The starting design is a 90-residue minibinder that lays its first and fourth helices against a mostly helical surface of its target, a bacterial HPt domain-containing protein.

Target sequence: MDAPNSLTVLDRDQLRDITMDDDSLMREILSVLVDDTRRQMELLDSAIRDQDVTRCMRLAHYSKGACANVGANSAAAILKDIESKASNREFHACEAALGRLGQEMELLRSAAIAL

Starting design: SRRRRAKKRKNIENLRRFARDLSPEEREELEEILRRVEEIETREEAEAFLAEVKERYFEGEEAEGYSVEFKFVLRVLARLLRHLFAGDDD

Structure prediction before any mutation:
């Protein structure tokens, strides 16, 4: 039936604005975002294992901003959740949200292909 | 060409949107990089510049001194610049 969460995977209008409606460039920018976010997820995983609150929050905050800038609003929301959970030292919840972020990166890659 | 120059200017303008979270020092360094990008007119010049960027900001020990935000902006720049000159040698 209705799947309201699918409406926030990628804001195509925002991405089009950045890339001046160039579909090929939109795909390239999303590829950069996905690759960059996956690198940050490895660092986040390490920071979570180390229970390093400050590092978790800084990494999540950065990736949240990058995702929001290209219109990846669902990913940004997950990263906001990670930032919040880390500030409360809820590292098990951070780890679970990191798993959801991985699934979101697959959705973003699929959205890029559909362009 | 004039179309390429206009696209380059728009790309530079849009790239600053990715850069709003940079420190003052990294913003100043990015502006110097962008000034150099304005001088690039050929694919050969673009690739030479991007090789320099990769070496300075992504390889070696100095690369670890730059923020992840700065590196993301540079990765986007590299894609935009290569895209701008796609097909020049074909």
């Amino acid at each position: 039936m209705d799947a309201p969460n699918s409406l926030t995977v990628l804001d195509r209008d925002q991405l089009r604005d950045i890339t001046m409606d160039d579909d090929s460039l939109m795909r390239e920018i999303l590829s950069v975002l996905v690759d960059d976010t996956r690198r940050q997820m490895e660092l986040l995983d390490s920071a979570i294992r180390d229970q390093d609150v400050t590092r978790c929050m800084r990494l999540a905050h950065y990736s949240k901003g990058a995702c929001a800038n290209v219109g990846a609003n669902s990913a940004a929301a997950i990263l906001k959740d990670i930032e919040s959970k880390a500030s409360n030292r809820e590292f098990h919840a951070c780890e679970a949200a990191l798993g959801r972020l991985g699934q979101e990166m697959e959705l973003l890659r699929s959205a890029a292909i559909a362009l | 060409s004039r179309r390429r120059r206009a696209k380059k200017r728009k790309n530079i303008e849009n790239l600053r949107r990715f850069a709003r979270d940079l420190s003052p020092e990294e913003r100043e360094e990015l502006e110097e990089i962008l000034r150099r990008v304005e001088e690039i007119e050929t694919r050969e010049e673009a690739e030479a510049f991007l090789a320099e960027v990769k070496e300075r900001y992504f390889e070696g020990e100095e690369a670890e001194g730059y923020s992840v935000e700065f590196k993301f902006v540079l990765r986007v720049l590299a894609r935009l610049l290569r895209h701008l000159f796609a097909g020049d040698d074909d």

From binder helix 1, Phe18 rests against the target's Ile18, Asn69 and Val70. From helix 4, Phe72 sits among the target's Val32, Leu33, Asp36 and Ala66. Salt bridges flank these aromatic contacts. Every structure and every effect on binding described here comes from computer prediction, not measurement.

Binder Phe18 touches target Ile18, Asn69 and Val70, while Arg75 forms a salt bridge with target Asp36. Is Phe18Leu with Arg75Ile likely to strengthen binding?

Prediction: No, it probably weakens it, and the candidate cannot be placed reliably on the target. Losing the ring, the charge pair or both may be responsible.

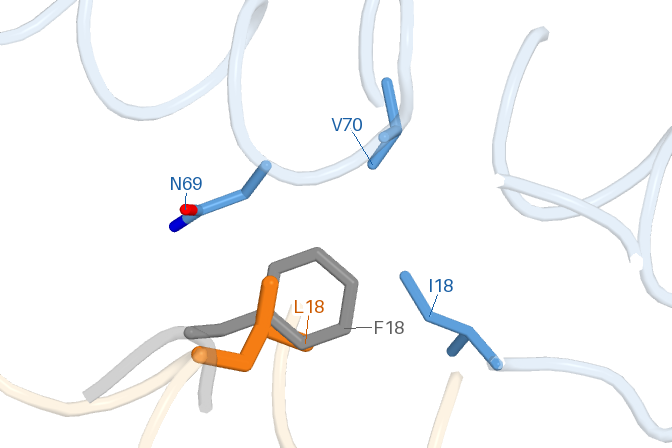
Phe18Leu beside target Ile18, Asn69 and Val70, with the old side chain gray, the new one orange and target residues blue. In every panel, a dashed line is a polar contact in that particular model; a bond that most other predictions lack is treated as absent in the text.

Binder Lys10 touches target Met20, Arg20 hydrogen-bonds to target Asn69, and Phe72 occupies the patch around target Leu33. Is combining Lys10Phe, Arg20Thr and Phe72Trp a gain or a loss for binding?

Prediction: Seemingly a loss, with no dependable bound arrangement. Tryptophan may be too bulky for that patch, though the other mutations could contribute.

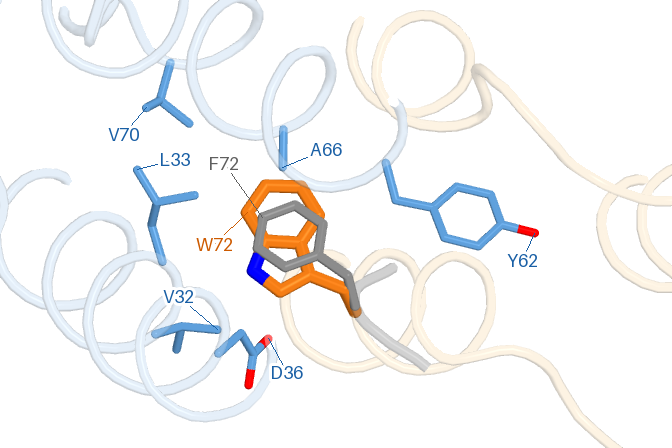
Phe72Trp among target Val32, Leu33, Asp36 and Ala66.

Binder Phe72 meets target Val32, Leu33, Asp36 and Ala66, and Leu80 meets target Leu25. Do Phe72Val and Leu80Ile make this a better binder?

Prediction: No, a worse one, whose position is uncertain. Both replacements branch close to the backbone, which suits helices less well, and valine probably leaves much of the ring's space empty.

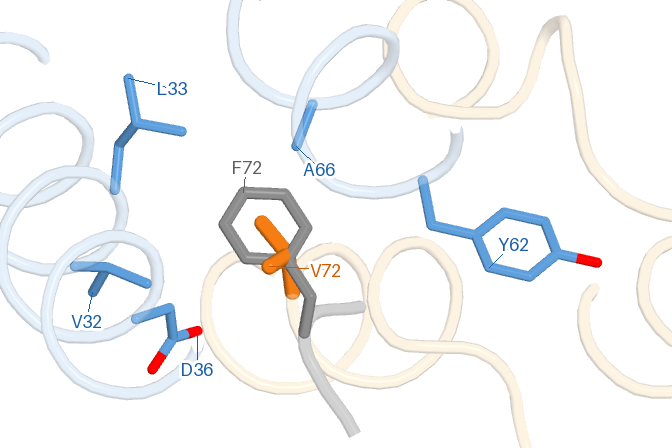
Phe72Val with target Val32, Leu33, Asp36 and Ala66.

Arg20, in a binder loop, hydrogen-bonds to target Asn69. Does Arg20Lys weaken or strengthen the association?

Prediction: It does neither. Lysine keeps the charge but finds no consistent partner, suggesting that the arginine's hydrogen bond adds little in this design.

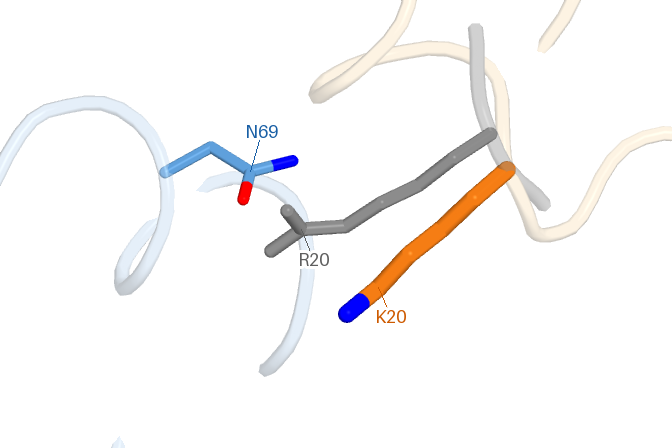
Arg20Lys near target Asn69.

Binder Lys10 leans on target Met20, Phe18 on the patch around target Ile18, and Arg79 on target Val32. Do Lys10His, Phe18Lys and Arg79Val leave binding better or worse than in the best design so far, still the starting one?

Prediction: Worse, and no trustworthy complex emerges. A charged lysine facing the target's nonpolar Ile18 and Val70 is a plausible cause, but it is not tested alone.

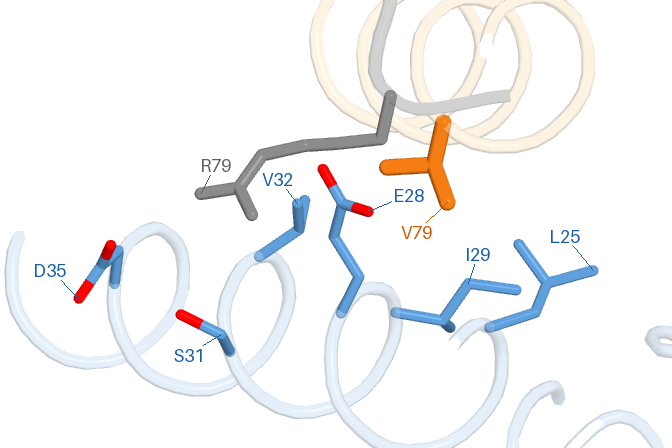
Arg79Val near target Leu25, Glu28 and Val32.

Binder Lys10 lies against target Met20, and Leu80 against target Leu25. Is Lys10His with Leu80Met likely to strengthen binding?

Prediction: Yes, likely, and both are carried forward. His10 keeps the Met20 contact and hydrogen-bonds to the backbone of target Asp17. Met80 stays on Leu25, and binder His83 now touches target Ser24. The new bond or methionine's flexible fit could explain the gain.

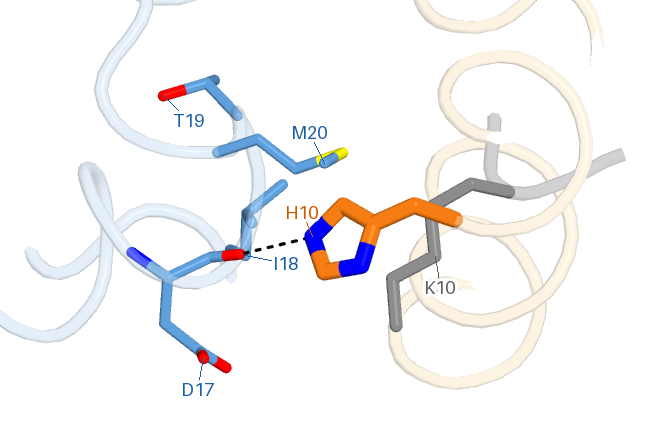
Lys10His beside target Asp17, Ile18 and Met20.

Binder Phe18 contacts target Ile18, Asn69 and Val70, Glu69 contacts target Tyr62, and His83 contacts target Ser24 and Leu25. Would you call Phe18Tyr, Glu69Gln and His83Leu together a gain or a loss?

Prediction: Seemingly a large loss, leaving the binding geometry unresolved. Leucine lacks histidine's polar ring, which may matter, but the effects cannot be separated.

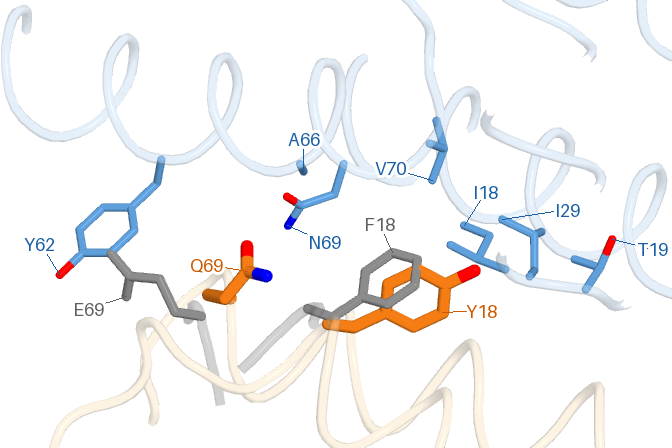
Phe18Tyr and Glu69Gln with target Ile18, Tyr62 and Asn69.

On binder helix 4, Arg79 touches target Val32 and hydrogen-bonds to the backbone of target Glu28. Does Arg79His make this a better binder?

Prediction: No, a worse one. Histidine hydrogen-bonds to Glu28 and touches both target residues, so the contacts do not explain the decline.

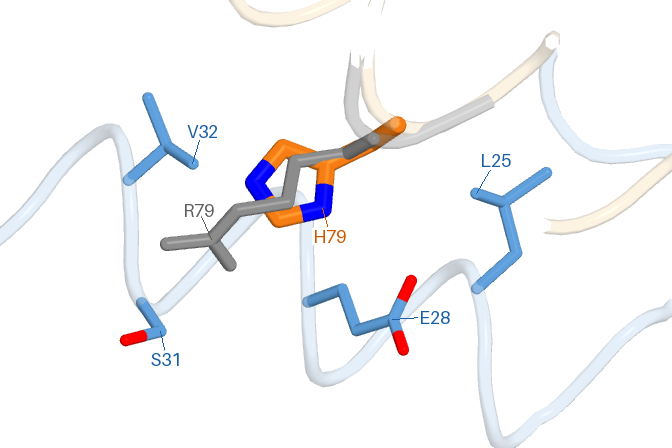
Arg79His beside target Glu28 and Val32.

Binder Asn14 and Phe18 share target Ile18, with Phe18 also reaching target Asn69 and Val70, while Glu69 touches target Tyr62. Do Asn14Trp, Phe18Tyr and Glu69Asp weaken or strengthen the association?

Prediction: They do neither and are not kept. Trp14 spans target Ile18 and Asn69, Tyr18 retains only Asn69, and Asp69 stays on Tyr62. Tryptophan may make up for the packing lost at binder position 18.

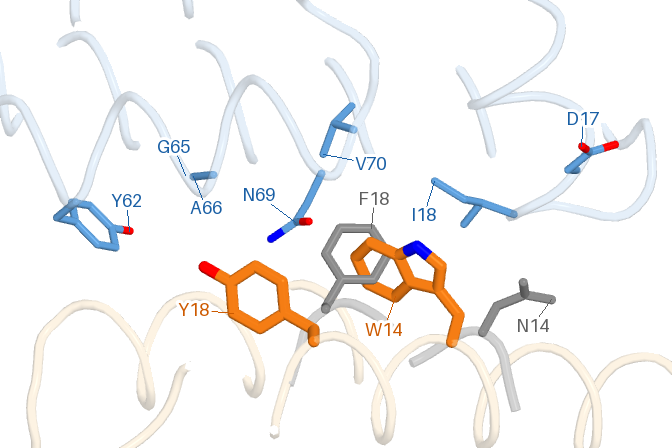
Phe18Tyr and Asn14Trp near target Ile18, Asn69 and Val70.

Ala19, at the end of binder helix 1, has no lasting contact with the target. Does Ala19Gly leave binding better or worse than in the best design so far?

Prediction: Much better, and it is kept. Gly19 has no regular partner either, but the binder's Phe18 backbone and Arg20 both gain hydrogen bonds to target Asn69. Glycine allows backbone angles that alanine disfavors, so it may let its neighbors settle against the target.

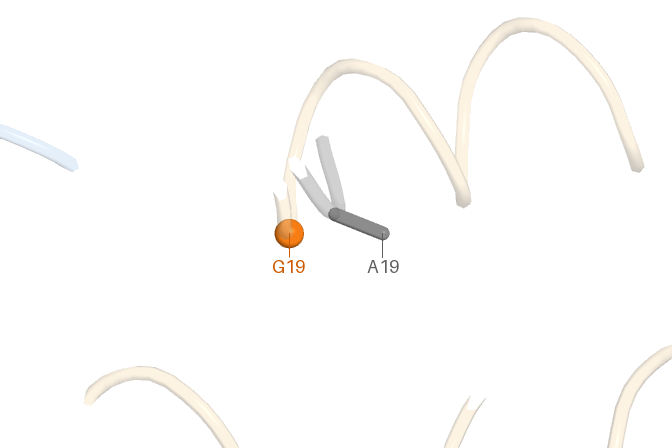
Ala19Gly, with no target residue close enough to draw.

With Gly19 in place, binder Arg79 rests on target Val32. Is Arg79His likely to strengthen binding in this setting?

Prediction: No, it is probably neutral, so arginine stays. His79 touches and hydrogen-bonds to target Glu28, while the Phe18 backbone bond to target Asn69 and the Arg75 salt bridge to target Asp36 disappear. These changes may offset one another.

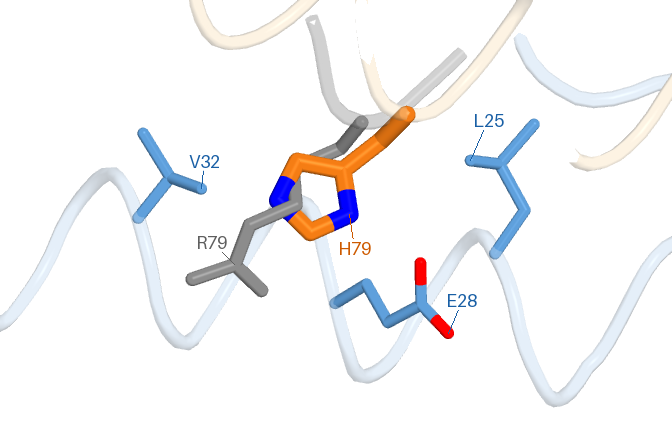
Arg79His with target Leu25, Glu28 and Val32.

Along binder helix 4, Val68 touches target Gln40 and Tyr62, Glu69 shares that tyrosine, and Arg79 touches target Val32. In your view, is combining Val68Lys, Glu69Gly and Arg79Pro a gain or a loss?

Prediction: Seemingly a gain, and all three are carried forward. Lys68 lies along target Leu59 and Tyr62, with a backbone hydrogen bond to the tyrosine, which Gly69 only grazes. Pro79 meets target Leu25 and Glu28. Binder Arg75 loses target Val32 and Asp36, and Phe18 loses its backbone bond. Glycine and proline usually destabilize helices, so the new packing may outweigh several costs, though no single mutation can be credited.

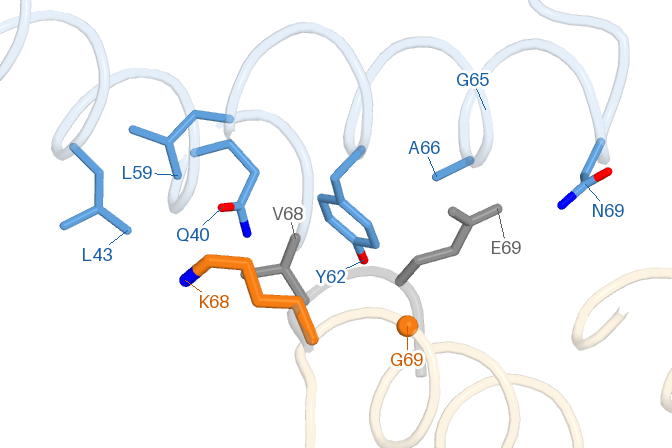
Val68Lys and Glu69Gly near target Gln40, Leu59 and Tyr62.

Binder Phe18 touches target Ile18 and Asn69, while His83 hydrogen-bonds to target Asp22 and Glu28 and nestles against Ser24 and Leu25. Do Phe18Thr and His83Gln make this a better binder?

Prediction: No, a far worse one. Thr18 keeps only target Asn69, and Gln83 only target Leu25. The lost nonpolar packing, the lost hydrogen bonds or both probably account for the drop.

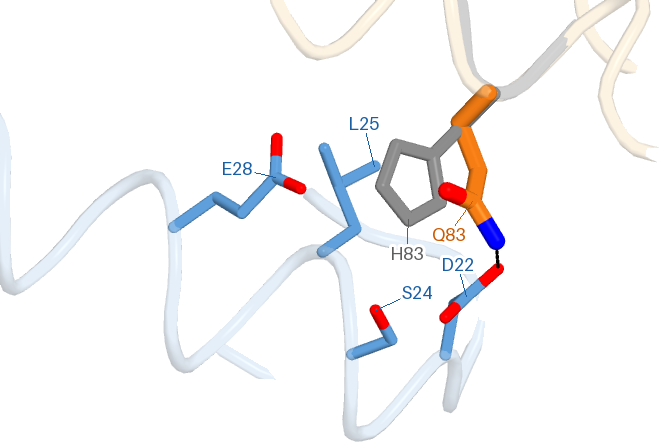
His83Gln beside target Asp22, Ser24, Leu25 and Glu28.

Binder Asn11 brushes target Ile18, Arg75 lies near the like-charged target Arg39, and Val76 touches target Ile29. Do Asn11Gly, Arg75Ile and Val76Ala weaken or strengthen the association?

Prediction: They weaken it greatly, and the new contacts cannot be assigned reliably. Any relief of charge repulsion may be outweighed by a looser helix 1 and alanine's shorter reach.

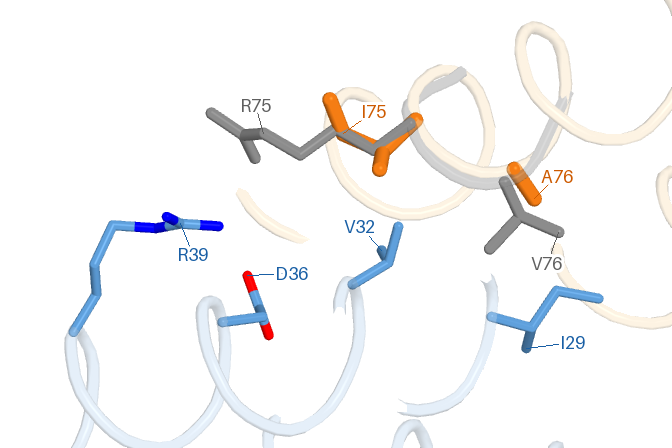
Arg75Ile and Val76Ala, overlaid on the earlier design's pose, with target Ile29, Asp36 and Arg39.

Binder His10 bonds to the backbones of target Asp17 and Ile18, Lys68 lines target Leu59 and Tyr62, and Phe72 fills the patch around target Leu33. Do His10Asp, Lys68Tyr and Phe72Leu leave binding better or worse than in the best design so far?

Prediction: Much worse, with no convincing placement. Aspartate normally cannot donate a side-chain hydrogen bond, tyrosine adds bulk, and leucine covers less surface than phenylalanine. Any of these could contribute.

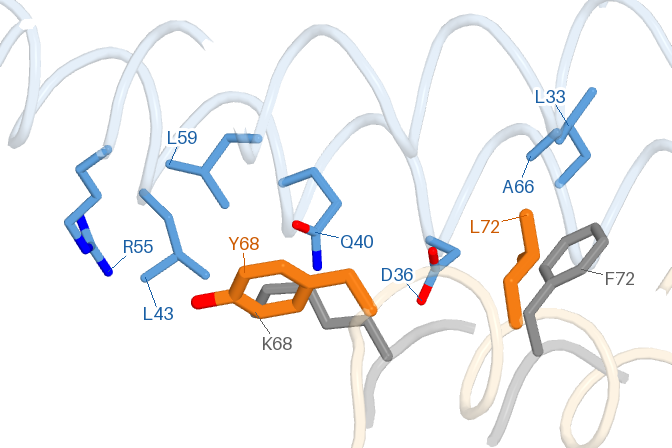
Lys68Tyr and Phe72Leu near target Leu33, Asp36, Leu59 and Ala66.

Binder His10 touches target Met20 and bonds to the nearby backbone, while Phe72 contacts target Val32, Leu33, Asp36 and Ala66. Is His10Lys with Phe72Asp likely to strengthen binding?

Prediction: No, it probably weakens it sharply, and how the chains meet is unclear. Aspartate would bring a negative charge into a largely nonpolar patch beside target Asp36, and losing histidine may add to the cost.

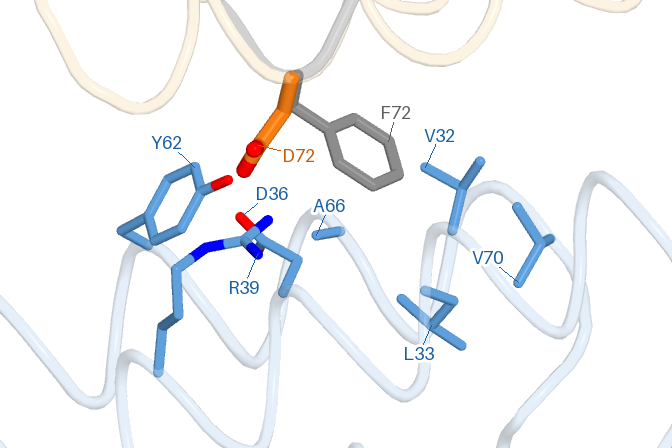
Phe72Asp, overlaid on the earlier design's pose, among target Val32, Leu33, Asp36 and Ala66.

Lys7, on binder helix 1, rests against target Met20. Would you judge Lys7Arg a gain or a loss for binding?

Prediction: Seemingly a wash, so lysine stays. Arginine keeps that contact and adds a salt bridge to target Asp22 and a hydrogen bond to the backbone of target Thr19. Competition from water may leave these bonds with little net value.

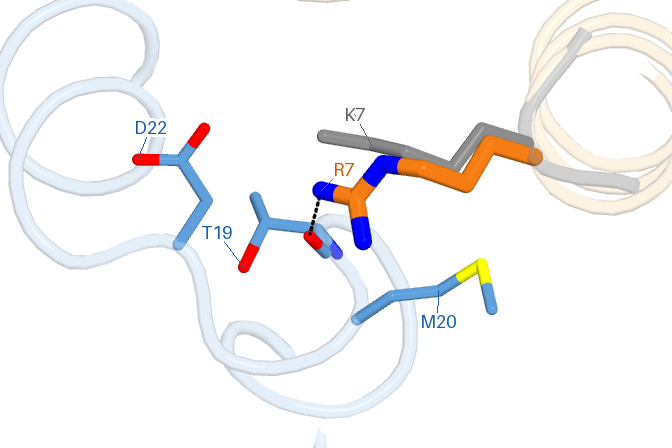
Lys7Arg beside target Thr19, Met20 and Asp22.

Binder Pro79 sits against target Leu25 and Glu28. Does Pro79Ile make this a better binder?

Prediction: No, a worse one. Ile79 keeps both contacts and adds target Val32, which binder Arg75 also regains. Binder Phe18 recovers its backbone bond to target Asn69, but Lys68 loses its own to target Tyr62. Proline may shape helix 4 favorably, though the contacts alone do not settle this.

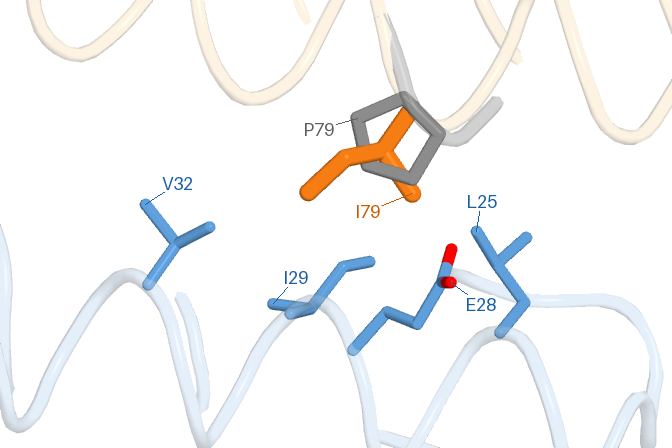
Pro79Ile with target Leu25, Glu28 and Val32.

The best design overall carries Lys10His, Ala19Gly, Val68Lys, Glu69Gly, Arg79Pro and Leu80Met. Its interface is modelled with confidence, and it is predicted to bind far better than the start.

Final design: SRRRRAKKRHNIENLRRFGRDLSPEEREELEEILRRVEEIETREEAEAFLAEVKERYFEGEEAEGYSKGFKFVLRVLAPMLRHLFAGDDD

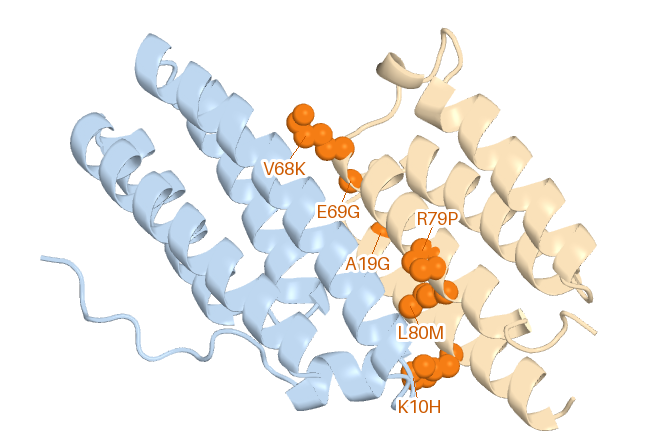
The whole final complex, with the target pale blue, the binder pale orange and side chains that differ from the start as orange spheres.

Against this target, the predictions favor two aromatic anchors: binder Phe18 on target Ile18 and Asn69, and Phe72 among target Val32, Leu33, Asp36 and Ala66. They also favor hydrogen-bonding histidines, with binder His10 at the backbone of target Asp17 and Ile18, and His83 at target Asp22 and Glu28. Nonpolar Val76, Pro79 and Met80 cover the target's Ile29 and Leu25, while the long chain of Lys68 lines its Leu59 and Tyr62. The clearest single preference is glycine at binder position 19, probably for backbone freedom.

The predictions discourage smaller or charged side chains at either anchor, tryptophan at binder position 72 and replacing His83, although these lessons all come from combined mutations. Isoleucine in place of Pro79 is disfavored on its own. Extra salt bridges or a longer list of contacts are not, by themselves, expected to strengthen binding.